# Nanobody design against Variovorax muconolactone Delta-isomerase

The target was muconolactone Delta-isomerase from Variovorax, possibly a single domain of it.

Target sequence: MQFMLNIDFTMPAHFTPQEALALRGLENAHALALMEQKVLLGIWRVVGRTSNFSLWQAPTLEALHATLSALPMFPFMKIQVTPLIEHPVAAAFAQHHEGGLA

Starting nanobody: QVQLVESGGGLVQAGGSLRLSCAASGRTGSINYMGWFRQAPGKEREFVAAINVKTGSTYYADSVKGRFTISRDNAKNTVYLQMNSLKPEDTAVYYCAALHISRSGDKPYPIVYWGQGTQVTVSS

Computed backbone of the complex, before any changes:
Amino acid sequence: MQFMLNIDFTMPAHFTPQEALALRGLENAHALALMEQKVLLGIWRVVGRTSNFSLWQAPTLEALHATLSALPMFPFMKIQVTPLIEHPVAAAFAQHHEGGLA
Amino acid sequence: QVQLVESGGGLVQAGGSLRLSCAASGRTGSINYMGWFRQAPGKEREFVAAINVKTGSTYYADSVKGRFTISRDNAKNTVYLQMNSLKPEDTAVYYCAALHISRSGDKPYPIVYWGQGTQVTVSS
């Protein structure tokens, strides 16, 4: 199953630069690992903000939640989840693309 | 209340190897991650590698993946960074770090303990 997430970060006012640096570094490393596992399929910066839109893949809602909950910065995230299904145009294109059959 | 002591830095030729060690002492039971950051002159401190001390999962900056390996011994108070295929751009002070996300009170916040740093210099 695929999901488009919009993730906003709420940084507490008491964050020191060192705390923010450590958390961001560790969070980015987790994101890289998830990209290698094809759990995180794409991630885009919202222009002018620290938020992102990201495309995620998980077998269930419970699996998606568990993965997000394990992220170091999860306590500071506000997440909107949009579940996705294959669009009929994409399905038709895939079927026609297999039409390499004569 | 957590103290971190690094060792193993030094001077090495490009293509060479070094192994860094970080011994943790004090109240280590609440630590979630241990790992390494580095800071080159005139640059911000950057993430290198970390290990989740509860699950054993390892994480790497893209620039070091495949060359560096983080590990923890069975006593779980010492982490190592094996640095192979070293490049001049790896030259930096390497800091051990331990991270705990406190849930005391109404708001979560990170607690980060830093070591004193150990110099790694890679000559061409």

The site centered on the target's helical stretch from Q18 to Q37, with nearby residues such as F15 and P75. The binder met it with framework residues and all three CDR loops. Numbering is sequential along each chain rather than by an antibody scheme.

All structures and binding effects here were computed, and would need experiments to confirm them. Each variant was made from the baseline, the best design up to that point, and compared with it.

## 1. Position 111

The change was I to T at position 111, a CDR3 residue with no steady target contact. With it in place, predicted binding stayed about level, and the baseline stood. T111 only grazed target E19, which may explain the tolerance. Binder I101 gained contact with target L23, and binder R103 a hydrogen bond to the backbone of target L71, without evident benefit.

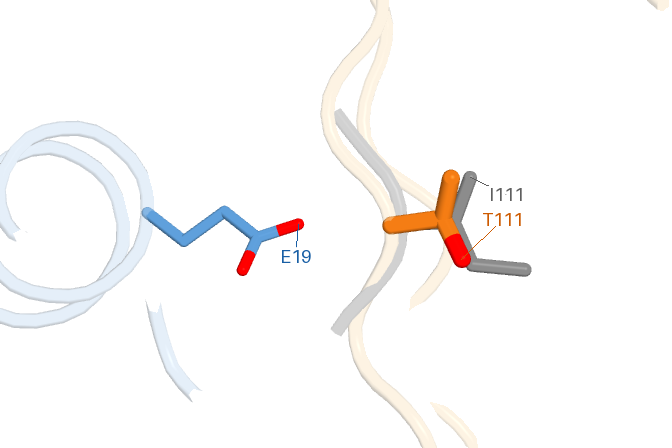
I to T at position 111 near target E19, with the old side chain gray, the new one orange and the target blue. Throughout, dashed lines are the polar contacts of just the one model drawn; some don't hold up in repeat predictions, and the text doesn't count them.

## 2. Position 59

Y to H at position 59 replaced a CDR2 tyrosine that lay against target A29, H30 and A33 and hydrogen-bonded to H30. All told, the variant was predicted to bind far more weakly. It could not be placed reliably; the smaller, more polar ring probably covered this helix face poorly.

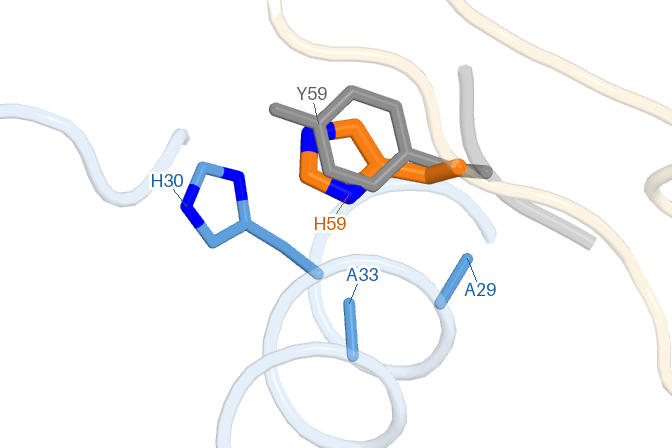
Y to H at position 59, with target A29, H30 and A33.

## 3. Positions 33, 59 and 110

This variant combined Y to M at position 33, Y to S at position 59 and P to V at position 110. Both tyrosines had hydrogen-bonded to target H30, with CDR1's Y33 also touching target L26; CDR3's P110 had rested on target F15 and L23. Against the baseline, it was much the weaker predicted binder. No dependable pose emerged, and the blame could not be divided.

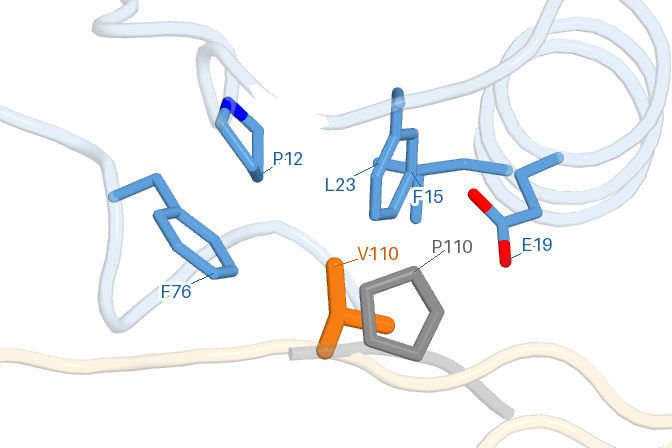
P to V at position 110, with target P12, F15, E19, L23 and F76.

## 4. Positions 54, 104 and 106

The changes were K to A at position 54 in CDR2, and S to A at position 104 and D to S at position 106 in CDR3. None of the old residues touched the target steadily. Together the changes disfavored predicted binding. The new residues made no steady contact either, but binder F37 and R45 lost target L21, and binder Y59 lost its hydrogen bond to target H30, suggesting an indirect effect.

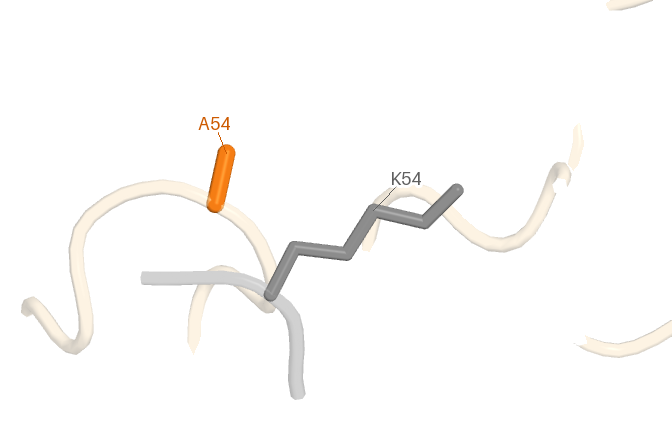
K to A at position 54, with no target residue close enough to draw.

## 5. Position 50

A to L at position 50 enlarged a CDR2 residue that just brushed target L26. With leucine in place, predicted binding fell sharply. The complex had no trustworthy arrangement, possibly because there was room for a methyl group but not a branched chain.

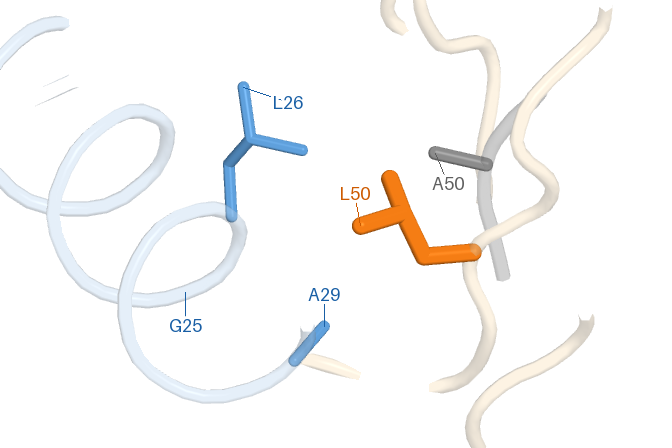
A to L at position 50, with target G25, L26 and A29.

## 6. Positions 33, 59 and 109

Three tyrosines changed: Y to F at position 33, Y to K at position 59 and Y to R at position 109. The first two had hydrogen-bonded to target H30, and the third, in CDR3, had touched target H14. Overall, the variant was expected to bind far more weakly. Its pose was uncertain, and no single change could be held responsible.

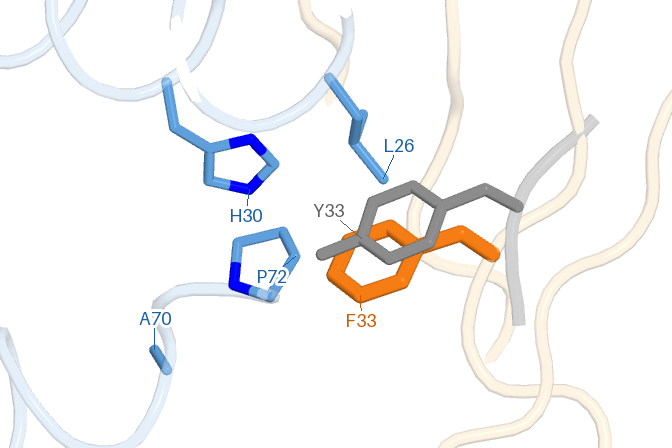
Y to F at position 33, with target L26, H30, A70 and P72.

## 7. Position 32

N to D at position 32 put a negative charge on a CDR1 residue without steady target contact. The variant was the stronger predicted binder and became the baseline. D32 made no steady contact either, so the contacts did not explain the gain.

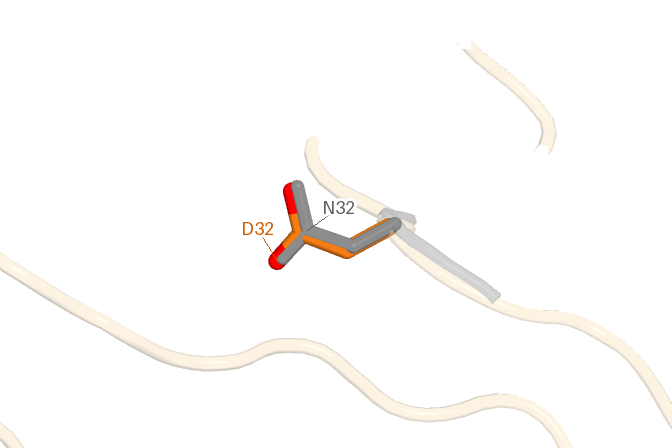
N to D at position 32, with no target residue close enough to draw.

## 8. Position 108

P to L at position 108 replaced a CDR3 proline that now sat against target P75 and F76. The change disfavored predicted binding. L108 kept only P75, and binder I101 lost contact with target P72. Proline's rigid ring may have held the loop against this nonpolar patch.

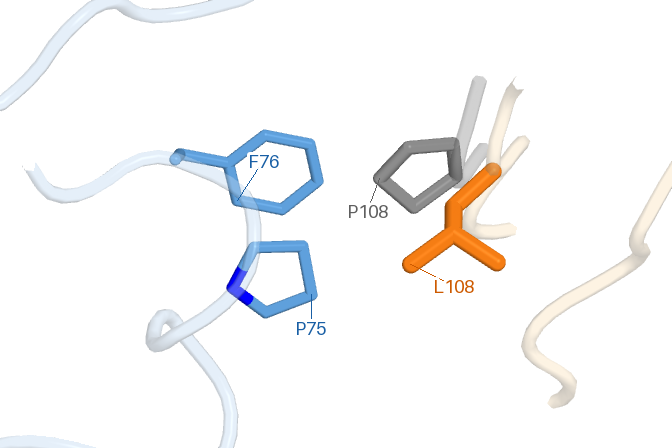
P to L at position 108, with target P75 and F76.

## 9. Position 33

Y to R at position 33 removed the ring that touched target L26 and H30 and hydrogen-bonded to H30. With arginine in place, predicted binding dropped steeply. R33 kept those contacts and reached target P72, but the pose shifted: binder F47 lost target L26, while binder P110 met target P12. A long, charged chain seemed to suit this partly nonpolar spot poorly, despite the hydrogen bond.

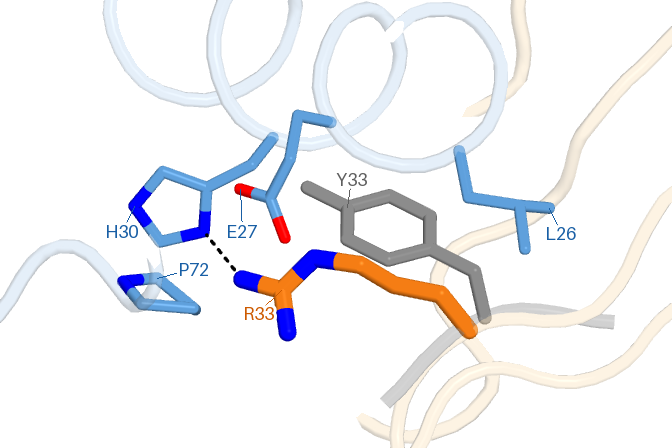
Y to R at position 33, with target L26, E27, H30 and P72 and the old binder laid onto the new pose.

## 10. Position 109

Y to F at position 109 took the hydroxyl off the ring touching target H14. All told, predicted binding was about the same, and the baseline stayed. F109 still touched H14, so the hydroxyl appeared dispensable, although binder R45 lost target L21.

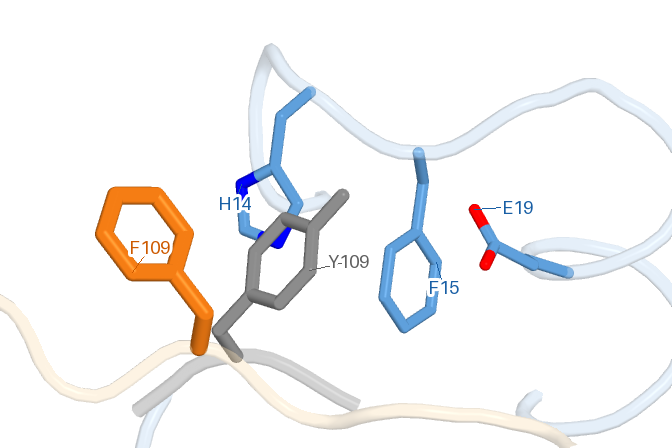
Y to F at position 109, with target H14, F15 and E19.

## 11. Position 59

Y to H at position 59 was repeated on the baseline carrying D32, where the tyrosine still covered target A29, H30 and A33. The variant was by far the weaker predicted binder. H59 touched and hydrogen-bonded to H30 but left both alanines, suggesting that the hydrogen bond could not substitute for broad packing.

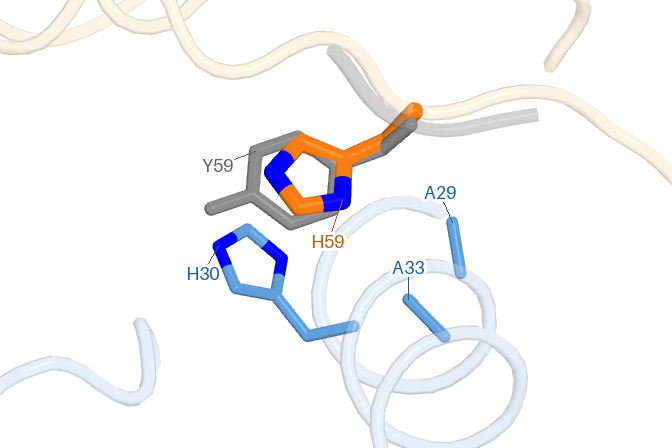
Y to H at position 59, with target A29, H30 and A33.

## 12. Position 59

Y to T at position 59 put a short, branched side chain in place of that same ring. This strongly disfavored predicted binding. T59 touched target A29 and H30, but lost target A33 and the hydrogen bond. Binder Y33 also lost its bond to H30, and new contacts with target P72 and P75 did not compensate. Threonine probably lacked the reach.

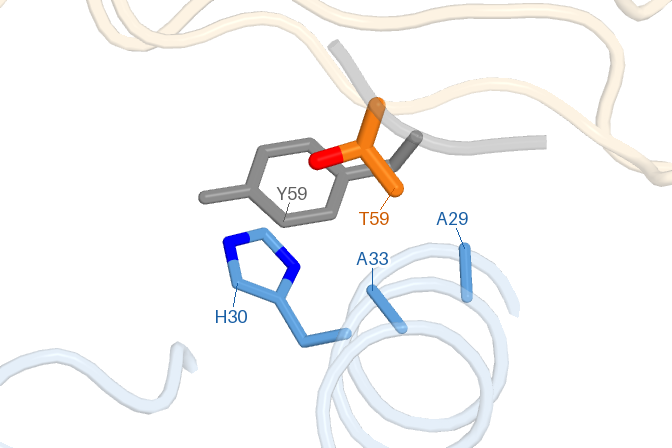
Y to T at position 59, with target A29, H30 and A33.

## 13. Position 33

Y to M at position 33, now made alone, replaced the tyrosine that met target L26 and H30. With methionine in place, predicted binding fell a long way. No reliable pose was found; a flexible chain with little hydrogen-bonding ability may have been a poor partner for H30.

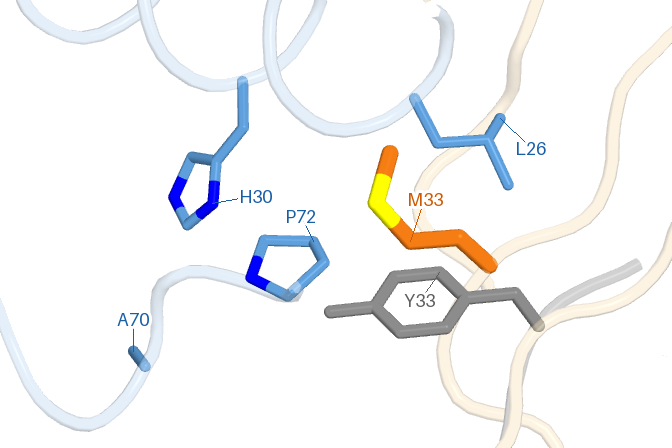
Y to M at position 33, with target L26, H30, A70 and P72.

## 14. Position 110

P to L at position 110 replaced the proline resting on target F15 and L23. On balance, the variant was predicted to bind more strongly, and it became the baseline. L110 kept both contacts and added target E19, while binder I101 gained target P75. The larger side chain likely filled this mostly hydrophobic patch better.

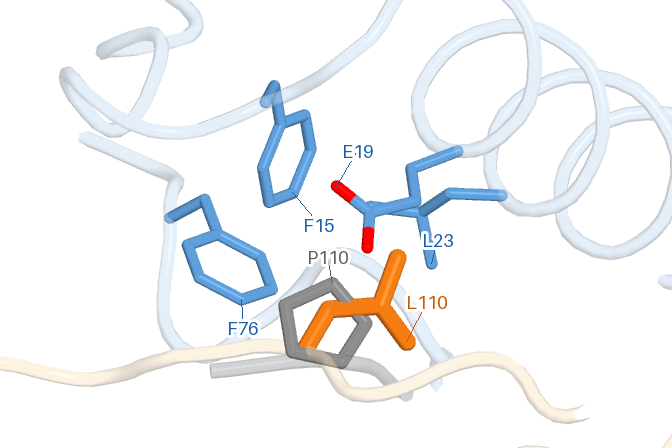
P to L at position 110, with target F15, E19, L23 and F76.

## 15. Positions 32, 33 and 111

The changes were D to N at position 32, Y to S at position 33 and I to T at position 111. Of the old residues, only Y33 had steady contacts, touching target L26, H30 and P72 and hydrogen-bonding to H30. The variant was the stronger predicted binder, and all three changes were carried forward.

The pose shifted. S33 kept H30, including the hydrogen bond, and P72; N32 also reached P72, while T111 made no steady contact. Binder F37 gained target G25 and L26, and binder N52 hydrogen-bonded to the backbone of target A70. Binder F47 lost L26, and binder Y59 lost H30 altogether. The small serine may have let the binder settle differently, but no variant isolated its contribution to the gain.

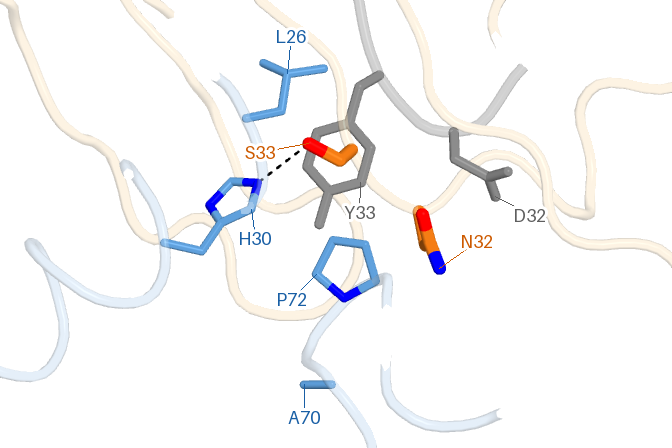
Y to S at position 33 and D to N at position 32, with target L26, H30, A70 and P72.

## 16. Position 33

S to M at position 33 replaced the serine that touched target H30 and P72 and hydrogen-bonded to H30. The change heavily disfavored predicted binding. M33 added contact with target L26 but lacked the hydrogen bond. Binder N32 lost P72, binder F37 lost target L21, and binder N52 lost its bond to target A70. As with arginine, a long, flexible chain appeared to disturb its neighbors.

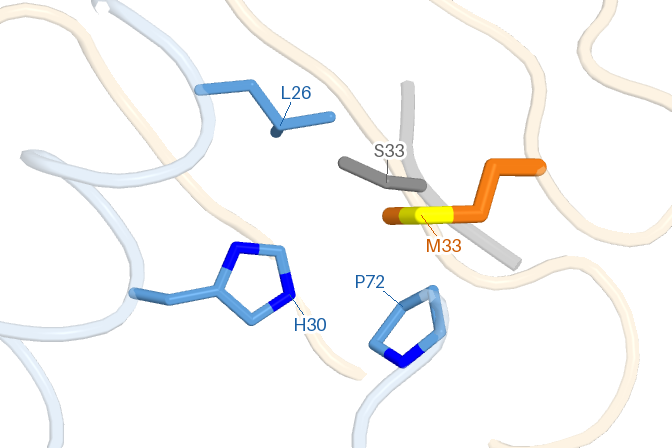
S to M at position 33, with target L26, H30 and P72.

## 17. Position 52

N to K at position 52 replaced the CDR2 amide bonded to the backbone of target A70. With lysine in place, predicted binding declined sharply. K52 lay against target H30 instead, the pose moved, and binder S33 lost both H30 and target P72. The longer, charged chain probably displaced the serine.

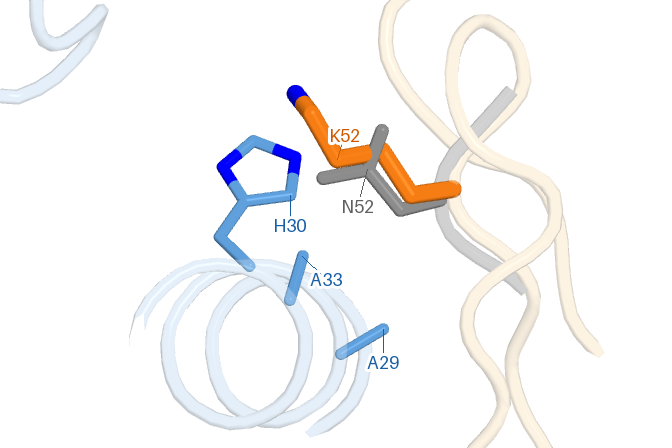
N to K at position 52, with target A29, H30 and A33 and the old binder laid onto the new pose.

## 18. Positions 57, 103 and 108

This variant combined S to Q at position 57, R to L at position 103 and P to L at position 108. CDR2's S57 had hydrogen-bonded to target Q37, CDR3's R103 had skimmed target P75, and P108 had rested on P75 and target F76. All told, it was predicted to bind far more weakly, and its placement was unresolved. L108 had been unfavorable alone, but the other changes were never tested separately.

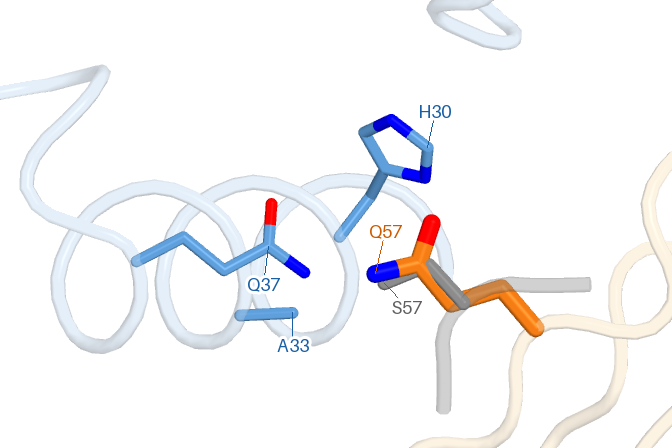
S to Q at position 57, with target H30, A33 and Q37.

## The best design

Variant 15 was the best overall, with a confidently modelled interface and far better predicted binding than the start. It differed by S33, L110 and T111, position 32 having returned to asparagine.

Final sequence: QVQLVESGGGLVQAGGSLRLSCAASGRTGSINSMGWFRQAPGKEREFVAAINVKTGSTYYADSVKGRFTISRDNAKNTVYLQMNSLKPEDTAVYYCAALHISRSGDKPYLTVYWGQGTQVTVSS

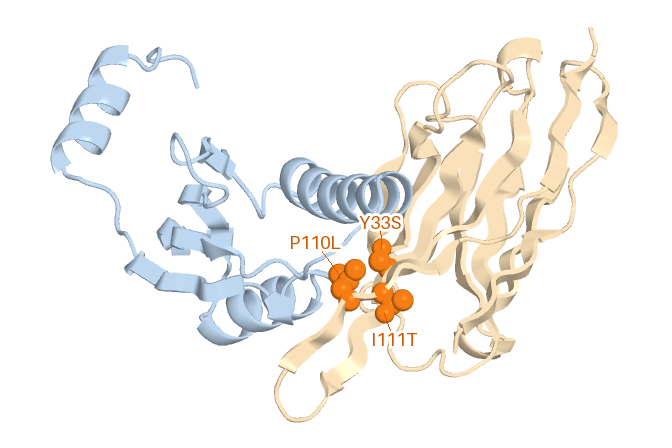
The final complex, with the target pale blue, the binder pale orange and side chains that differ from the start as orange spheres.

## What the predictions favor

The predictions favored broad nonpolar packing with a few well-placed hydrogen bonds. Binder position 59 did best with tyrosine, which finally spanned target A29, L32, A33 and E36; its coverage seemed to matter more than its earlier bond to target H30. In CDR3, leucine at 110 suited target F15, L23, M73 and F76, while proline at 108 suited target P75 and F76. Binder S33 bonded to target H30, and binder N52 to the backbone of target A70, both favoring short, polar side chains in the final pose.

Binder F37, F47 and W114 lined the target helix, and binder K65 formed a salt bridge with target E36, though none was varied. Positions 109 and 111 tolerated phenylalanine and threonine, respectively.

The predictions argued against long, flexible chains at binder positions 33 and 52, leucine at 50 or 108, and smaller residues at 59. Residues without steady target contact also deserved care, since changing them could move predicted binding either way.